The target is a thioredoxin domain-containing protein from Pseudomonas, possibly just one domain of it.

Target sequence: MNVMTLTDDNFDKDVWLSPSVDKGGALSVVLFTNGVKATGEQLKRSSEKASELLAELAADYNDKVGLSFFEVDYRSNPQTALRFDIQSAPTFLFLQIEEVVGSNTKEWLKAKIDEKIA

Starting nanobody, numbered sequentially like the target: QVQLQESGGGLVQAGDSLRLSCAASGRTSSILTMGWFRQAPGKEREFVAGIYWSFGRTHYADFVKGRFTISRDNVKNTVYLQMNSLKPEDTAVYYCAAFVVSGSGLFLTVYRYWGQGTQVTVSS

Folding the sequences together gives this model.
């Protein structure tokens, strides 16, 4: 199981269209990073350490159905960051997706009935 | 609770255009994204197009890029799918979906609501 990269362009496609979303109860773990990697003798920063942790978790939960791991650079993807009010890195966002089966309501059913007898 | 009502489907010939509409009602203030999916007989439901409700950013499946345009009307809480240059392969039931956020902070539940679907049939 790999950590997948999200952008402003692919978030809805990759998060909402994954096969696990069709089953309800799907969990997406999204790490927002700042994209900074240590160079030379610099110590790793917290975003880079968080990215490494996420990769380890993705490996540990390999083959778990309904669980997906994502990473997104919040500075390069401002629409996604703003959408979820992400102000700093690293930040973990946990999205649980629930299917509303039979999204019909009494009001909706009544409207359909009234439409047919009008 | 969110209710979705599609309209605009029908029978058309290859090359024609159709415009689908999906009106959202109920507790619509927390809609995150709306979009269109389709399902042809014997196939799995597949993504067609989506739109971020707050910013209007659009996304399309590869197979419809350039032919379909998704748009919205925030006042009417309605999303549209303009389908041009229709092909027989576009024949399917088209479903509107809304993704509605619940909660706050960093632990969120997103509820996916579906409409009842509208049939689009494209004859050669």
């Amino acid at each position: 199981m790999n950590v997948m990269t999200l952008t402003d362009d692919n978030f809805d496609k990759d998060v909402w269209l994954s096969p696990s979303v069709d089953k309800g109860g799907a969990l997406s773990v999204v790490l927002f990073t700042n994209g900074v990697k240590a160079t030379g003798e610099q110590l790793k920063r917290s975003s880079e350490k968080a990215s490494e942790l996420l990769a380890e978790l993705a490996a540990d939960y390999n083959d778990k159905v309904g669980l997906s791991f994502f990473e997104v650079d919040y500075r390069s993807n401002p629409q996604t960051a703003l959408r979820f009010d992400i102000q700093s890195a690293p930040t973990f966002l946990f999205l649980q997706i629930e299917e509303v089966v039979g999204s019909n309501t009494k009001e909706w059913l009544k409207a359909k009935i009234d439409e047919k007898i009008a | 609770q969110v209710q979705l009502q599609e309209s605009g489907g029908g029978l058309v010939q290859a090359g024609d255009s159709l415009r689908l509409s999906c009106a959202a009602s109920g507790r619509t203030s927390s809609i995150l994204t709306m979009g269109w999916f389709r399902q042809a007989p014997g196939k799995e439901r597949e993504f067609v197009a989506g739109i971020y409700w707050s910013f209007g950013r659009t996304h399309y499946a590869d197979f419809v890029k350039g032919r379909f345009t998704i748009s919205r009307d925030n006042v009417k809480n309605t999303v549209y799918l303009q389908m041009n240059s229709l092909k027989p392969e576009d024949t399917a039931v088209y479903y509107c979906a809304a993704f509605v956020v619940s909660g706050s902070g960093l632990f969120l539940t997103v509820y996916r609501y579906w409409g009842q679907g509208t049939q689009v049939t494209v004859s050669s």

The structures and effects described here are predictions from a structural model, plausible but untested by experiment.

## Mutant 1: L106→F and L108→M

In the binder's CDR3, L106 touched the target's T91, and L108 lay against its F84, L93 and L95. Both also made backbone hydrogen bonds to a target strand. The mutant's predicted interaction matched that of the starting design, which remained the reference, the best design so far. All these contacts survived, probably because both replacements were hydrophobic and could pair through the same backbone atoms.

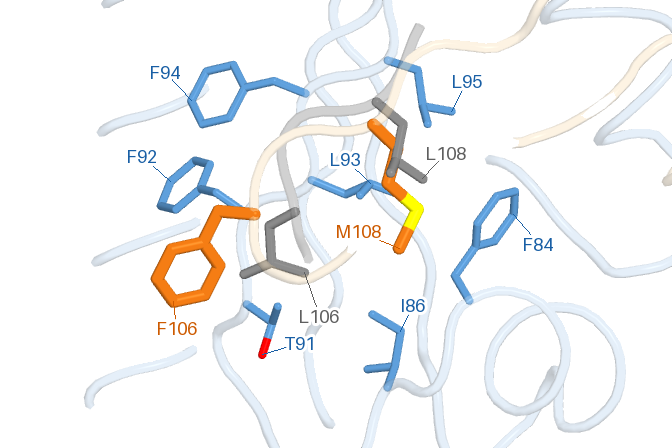
L106→F and L108→M near target F84, T91, L93 and L95, with old side chains gray, new ones orange and target residues blue. In every panel, a dashed line is a polar contact in that particular model; the discussion ignores those that don't recur across predictions.

## Mutant 2: L108→E and Y111→N

L108 covered the target's hydrophobic F84, L93 and L95, while Y111, further along CDR3, rested on target E98 and V100. The interface was likely worse than the reference's, and the model could not place the binder reliably. Burying a charged glutamate is costly and was a plausible cause, although losing the tyrosine ring may have contributed.

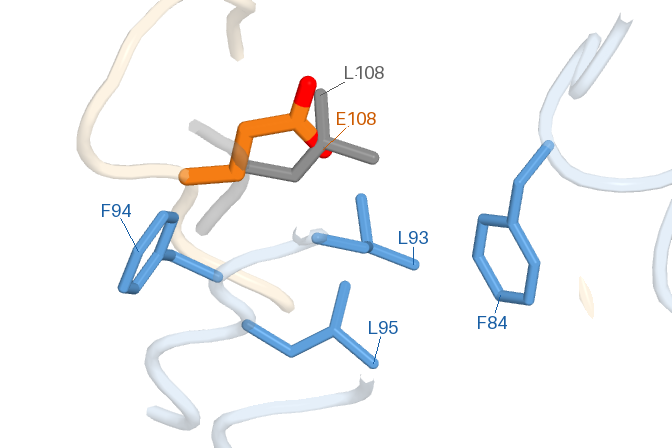
L108→E, laid onto the reference pose, beside target F84, L93 and L95.

## Mutant 3: T33→V and Y111→R

T33, in CDR1, hydrogen-bonded to target D12 and R83, and Y111 contacted target E98 and V100. The predicted interaction was preserved, leaving the reference in place. Valine, shaped like threonine but lacking its hydroxyl, traded those bonds for contact with target D12, W16 and L17. R111 formed a salt bridge with E98 and still touched V100. Two contacts elsewhere disappeared, so gains and losses may have balanced.

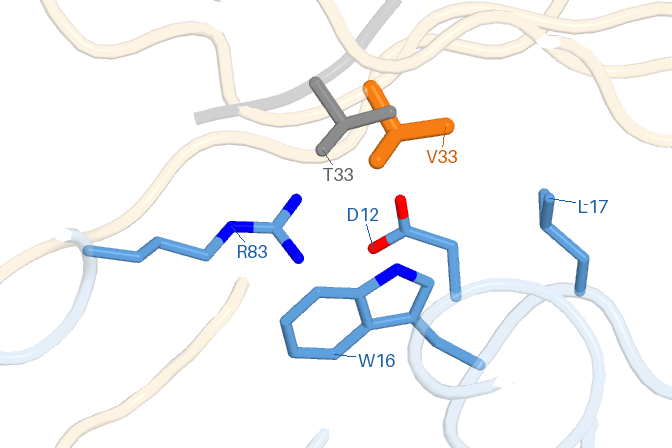
T33→V among target D12, W16, L17 and R83.

## Mutant 4: R57→I and F99→S

R57, in CDR2, made a salt bridge with target D9 and hydrogen bonds to Q79 and the D8 backbone. F99, in CDR3, leaned on target W16. The mutant lost predicted strength against the reference and had no dependable pose. Isoleucine cannot supply arginine's polar bonds, and serine offers little surface to a tryptophan, so either change could have been responsible.

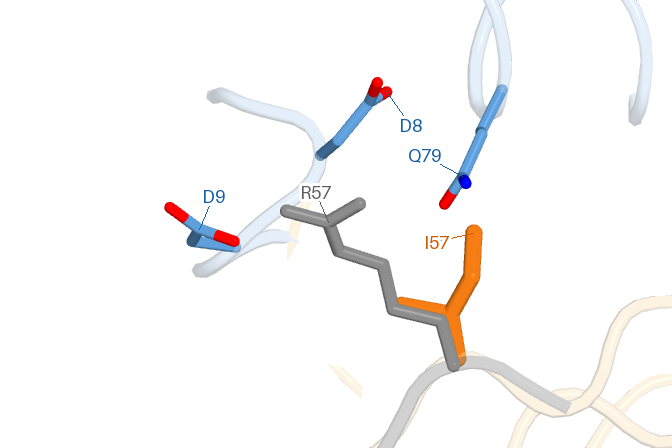
R57→I, laid onto the reference pose, near target D8, D9 and Q79.

## Mutant 5: V110→W and Y111→V

The binder's V110 touched target W16 and paired with the backbone of Q96 and E98, while Y111 lay over E98 and V100. The modelled interface was worse than the reference's, with the binder's placement uncertain. Tryptophan may have been too bulky for a position held so close to the target strand, and the shorter V111 may also have given up contact.

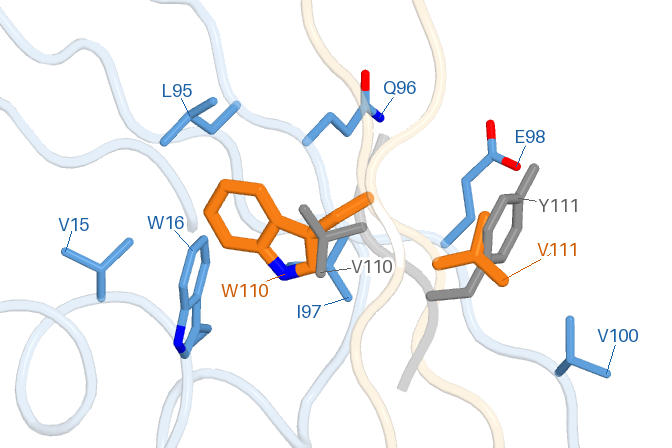
V110→W and Y111→V near target W16, Q96, E98 and V100.

## Mutant 6: T33→A and Y113→G

T33 bonded to target D12 and R83, and Y113, at the end of CDR3, touched target V100. The predicted interaction was weakened, and no trustworthy pose emerged. Since valine had been tolerated at 33, losing the hydroxyl alone seemed an insufficient explanation. Both changes removed packing surface, and glycine may also have loosened the loop.

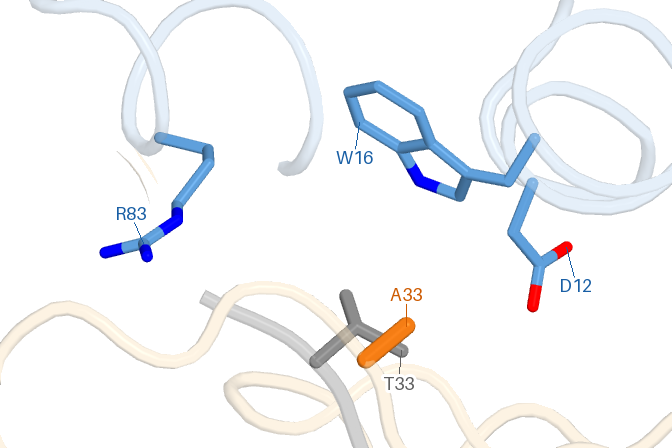
T33→A beside target D12, W16 and R83.

## Mutant 7: T33→Q and F107→R

T33 sat against target D12, and F107, in CDR3, against the ring of target F94. This mutant was predicted to bind less strongly than the reference, and its position was unresolved. Glutamine might not have fitted where compact threonine and valine did, while arginine replaced an aromatic contact with a flexible, charged group. Their effects could not be separated.

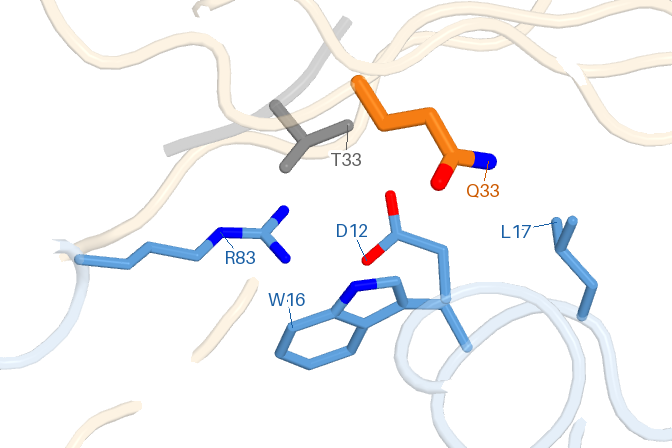
T33→Q among target D12, W16, L17 and R83.

## Mutant 8: L108→I and V110→I

The binder's L108 contacted target F84, L93 and L95, and its V110 contacted W16. The interface was likely as good as that of the reference, which was retained. I108 no longer reached F84 and binder L106 lost T91, but I110 added target I97. The backbone bonds held, consistent with isoleucine being hydrophobic and well suited to strands.

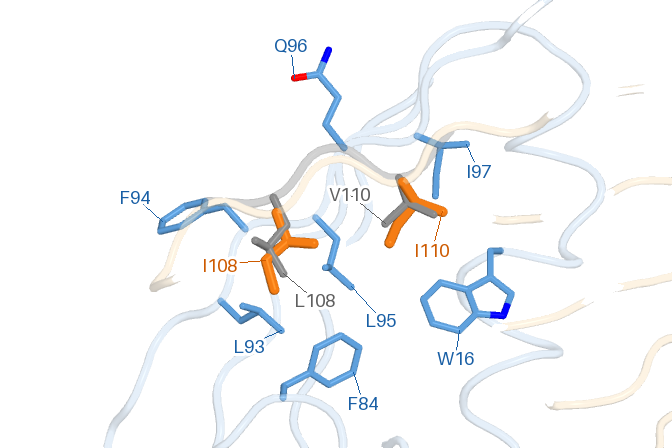
L108→I and V110→I against target W16, F84, L93, L95 and I97.

## Mutant 9: L32→F and L106→G

L32, in CDR1, touched target W16, R83 and F84, while L106 touched T91. Predicted binding was maintained, and the reference stayed. F32 kept R83 and F84 but lost W16, and a few contacts shifted elsewhere. G106 gave up T91 yet retained its backbone bond to target F94, suggesting that leucine's side chain had contributed little there.

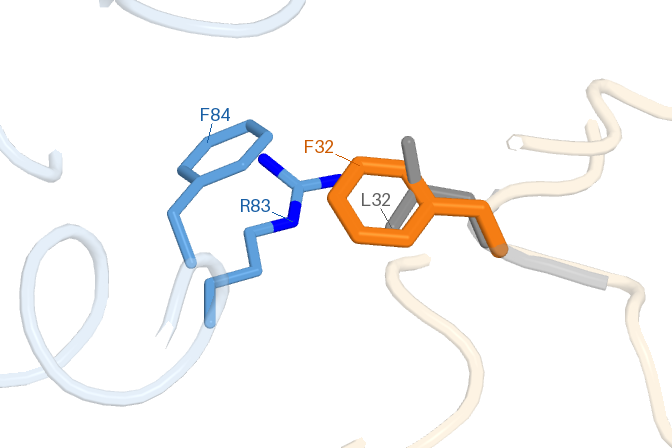
L32→F beside target R83 and F84, with the old binder laid onto the new pose.

## Mutant 10: T33→L and F99→M

The binder's T33 bonded to target D12 and R83, and its F99 rested on W16. Predicted strength fell below the reference's, and the model settled on no reliable arrangement. Both replacements were hydrophobic, so shape may have mattered: leucine is longer than threonine or valine, and methionine lacks phenylalanine's flat face.

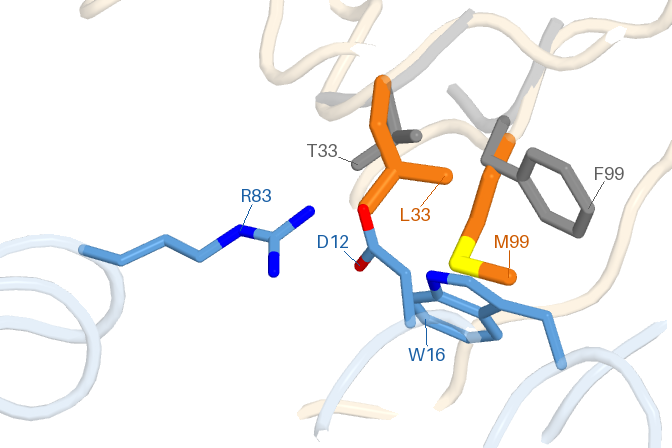
T33→L and F99→M, laid onto the reference pose, near target D12, W16 and R83.

## Mutant 11: F55→W and V110→Y

F55, in CDR2, touched target L82, and V110 sat against target W16. The interface was likely poorer than the reference's, with no convincing pose. This was the second failure involving a large aromatic at 110, where isoleucine had fitted. That suggested limited room, although both such mutants carried another change.

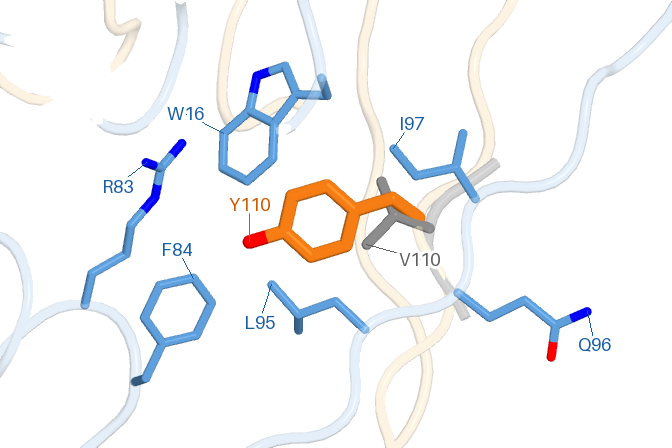
V110→Y near target W16, L95, Q96 and I97.

## Mutant 12: R57→K and Y113→I

The binder's R57 engaged target D8, D9 and Q79, and its Y113 touched V100. The computed interaction held steady, so the reference was unchanged. K57 kept only the salt bridge with D9, and I113 still contacted V100. Positive charge at 57 and hydrophobic bulk at 113 apparently sufficed, which fitted the earlier losses with isoleucine and glycine, respectively.

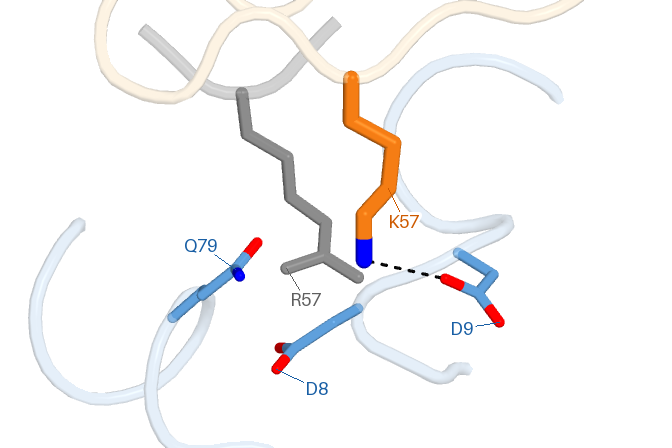
R57→K near target D8, D9 and Q79.

## Mutant 13: L106→R and L108→F

The binder's L106 touched target T91, and its L108 covered F84, L93 and L95. The mutant kept the predicted strength of the reference without displacing it. R106 lost T91 but held its backbone bond, while F108 preserved all of leucine's contacts. Position 106 thus appeared to accept very different chemistries, and 108 a range of hydrophobic shapes.

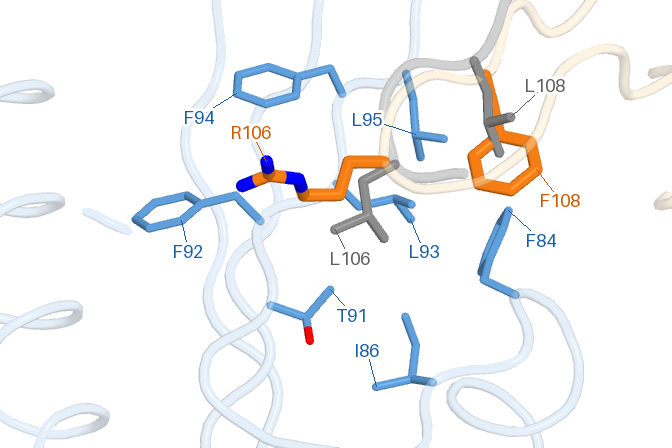
L106→R and L108→F near target F84, T91, L93 and L95.

## Mutant 14: S54→R and L106→N

S54, in CDR2, had no stable contact with the target, and L106 touched target T91. The interface was likely better than the reference's, so this mutant became the reference. R54 only grazed target L82. N106 kept the backbone bond to target F94 and added a hydrogen bond to the backbone of F92. Its short amide may have satisfied an exposed part of the strand, as phenylalanine, glycine and arginine had not, but R54 could have shared the credit.

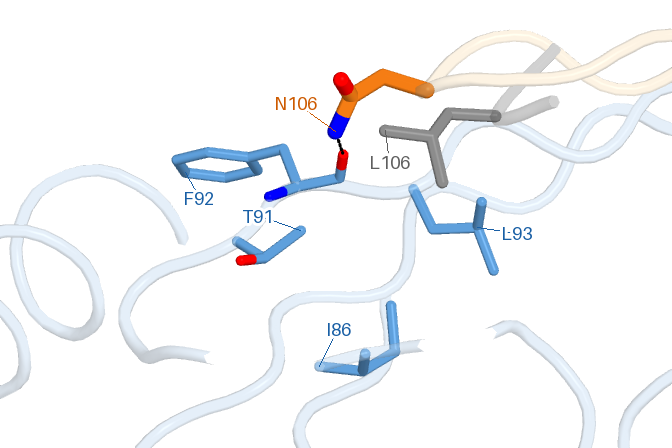
L106→N near target T91, F92 and L93.

## Mutant 15: S30→G and Y52→V

S30, in CDR1, made no lasting target contact, while Y52, in CDR2, lay against target R83. The predicted interaction was greatly strengthened, and both changes joined R54 and N106 in a new reference.

G30 still made no steady contact, whereas V52 touched target D12 as well as R83. Nearby, binder T33 gained a hydrogen bond to W16, R54 settled against L82 and F55 reached R83, although H59 lost D9. Removing the bulky tyrosine may have let both loops sit closer to the target's helices. Glycine could also have helped by allowing CDR1 a different shape.

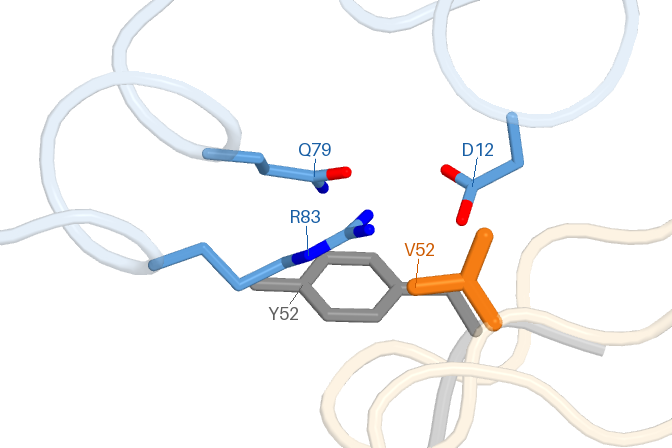
Y52→V near target D12, Q79 and R83.

## Mutant 16: V52→L and F55→Q

The binder's V52 touched target D12 and R83, and its F55 now spanned Q79, L82 and R83. The mutant lost a great deal of predicted strength against the new reference. L52 kept valine's partners, but Q55 merely brushed Q79 and R83. Binder L32 lost F84, R54 lost L82, and T33 exchanged its bond to W16 for one to R83. Removing the ring probably cost packing, and the larger leucine may have disturbed the close fit.

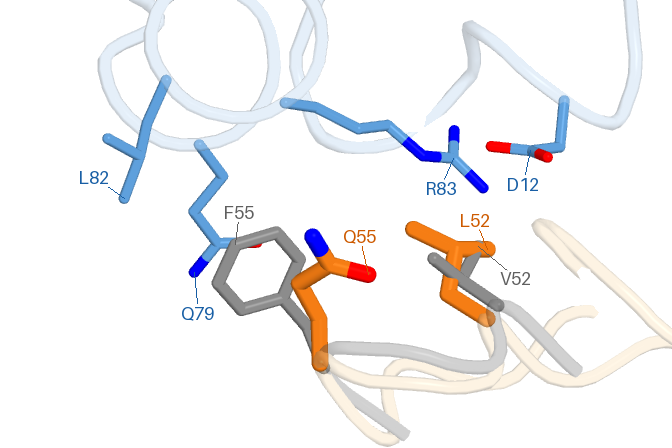
V52→L and F55→Q near target D12, Q79, L82 and R83.

## Mutant 17: L108→H and V110→P

The binder's L108 covered target F84, L93 and L95, and its V110 touched W16 and I97. Both paired with the target's backbone. The interface was likely far worse than the reference's, and the binder could not be placed with confidence. Proline lacks the backbone NH needed for this pairing, and histidine brought polarity to a hydrophobic patch, so either could have disrupted it.

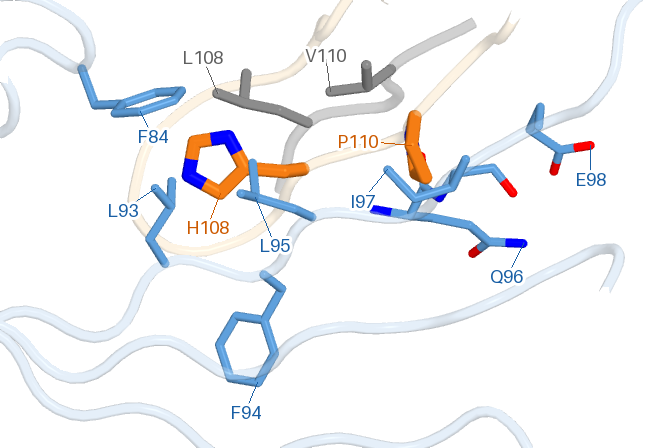
L108→H and V110→P, laid onto the reference pose, near target F84, L93, L95, Q96 and E98.

## The best design

Mutant 15 was the best overall, carrying S30→G, Y52→V, S54→R and L106→N. Its interface was modelled with confidence and predicted to be far better than that of the starting design.

Final sequence: QVQLQESGGGLVQAGDSLRLSCAASGRTSGILTMGWFRQAPGKEREFVAGIVWRFGRTHYADFVKGRFTISRDNVKNTVYLQMNSLKPEDTAVYYCAAFVVSGSGNFLTVYRYWGQGTQVTVSS

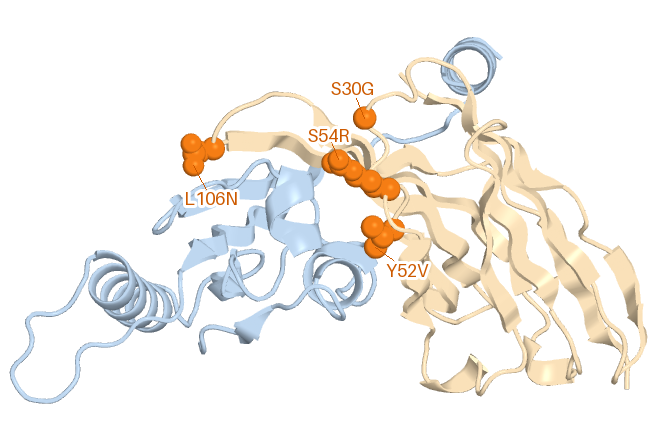
The final complex, with the target pale blue, the binder pale orange and side chains that differ from the start as orange spheres.

## What this target wants from a binder

The predictions favored a CDR3 that paired through binder positions 106, 108, 110 and 112 with the backbone of target F94, Q96, E98 and V100. Along it, they favored a hydrophobic residue at 108 and valine or isoleucine at 110. Position 106 was permissive, with asparagine offering an extra hydrogen bond. Tyrosine or arginine suited 111, and tyrosine or isoleucine suited 113.

Against the target's helices, they favored compact threonine or valine at binder position 33, valine at 52, and a positive charge at 57 facing target D9. The best design paired these with G30 and R54, and kept phenylalanines at 55, 99 and 107, against target L82, W16 and F94, respectively.

The predictions argued against polar or charged residues at 108, large aromatics or proline at 110, longer side chains at 33, and replacing those phenylalanines. Because every mutant carried two changes, each single-position preference remained an inference.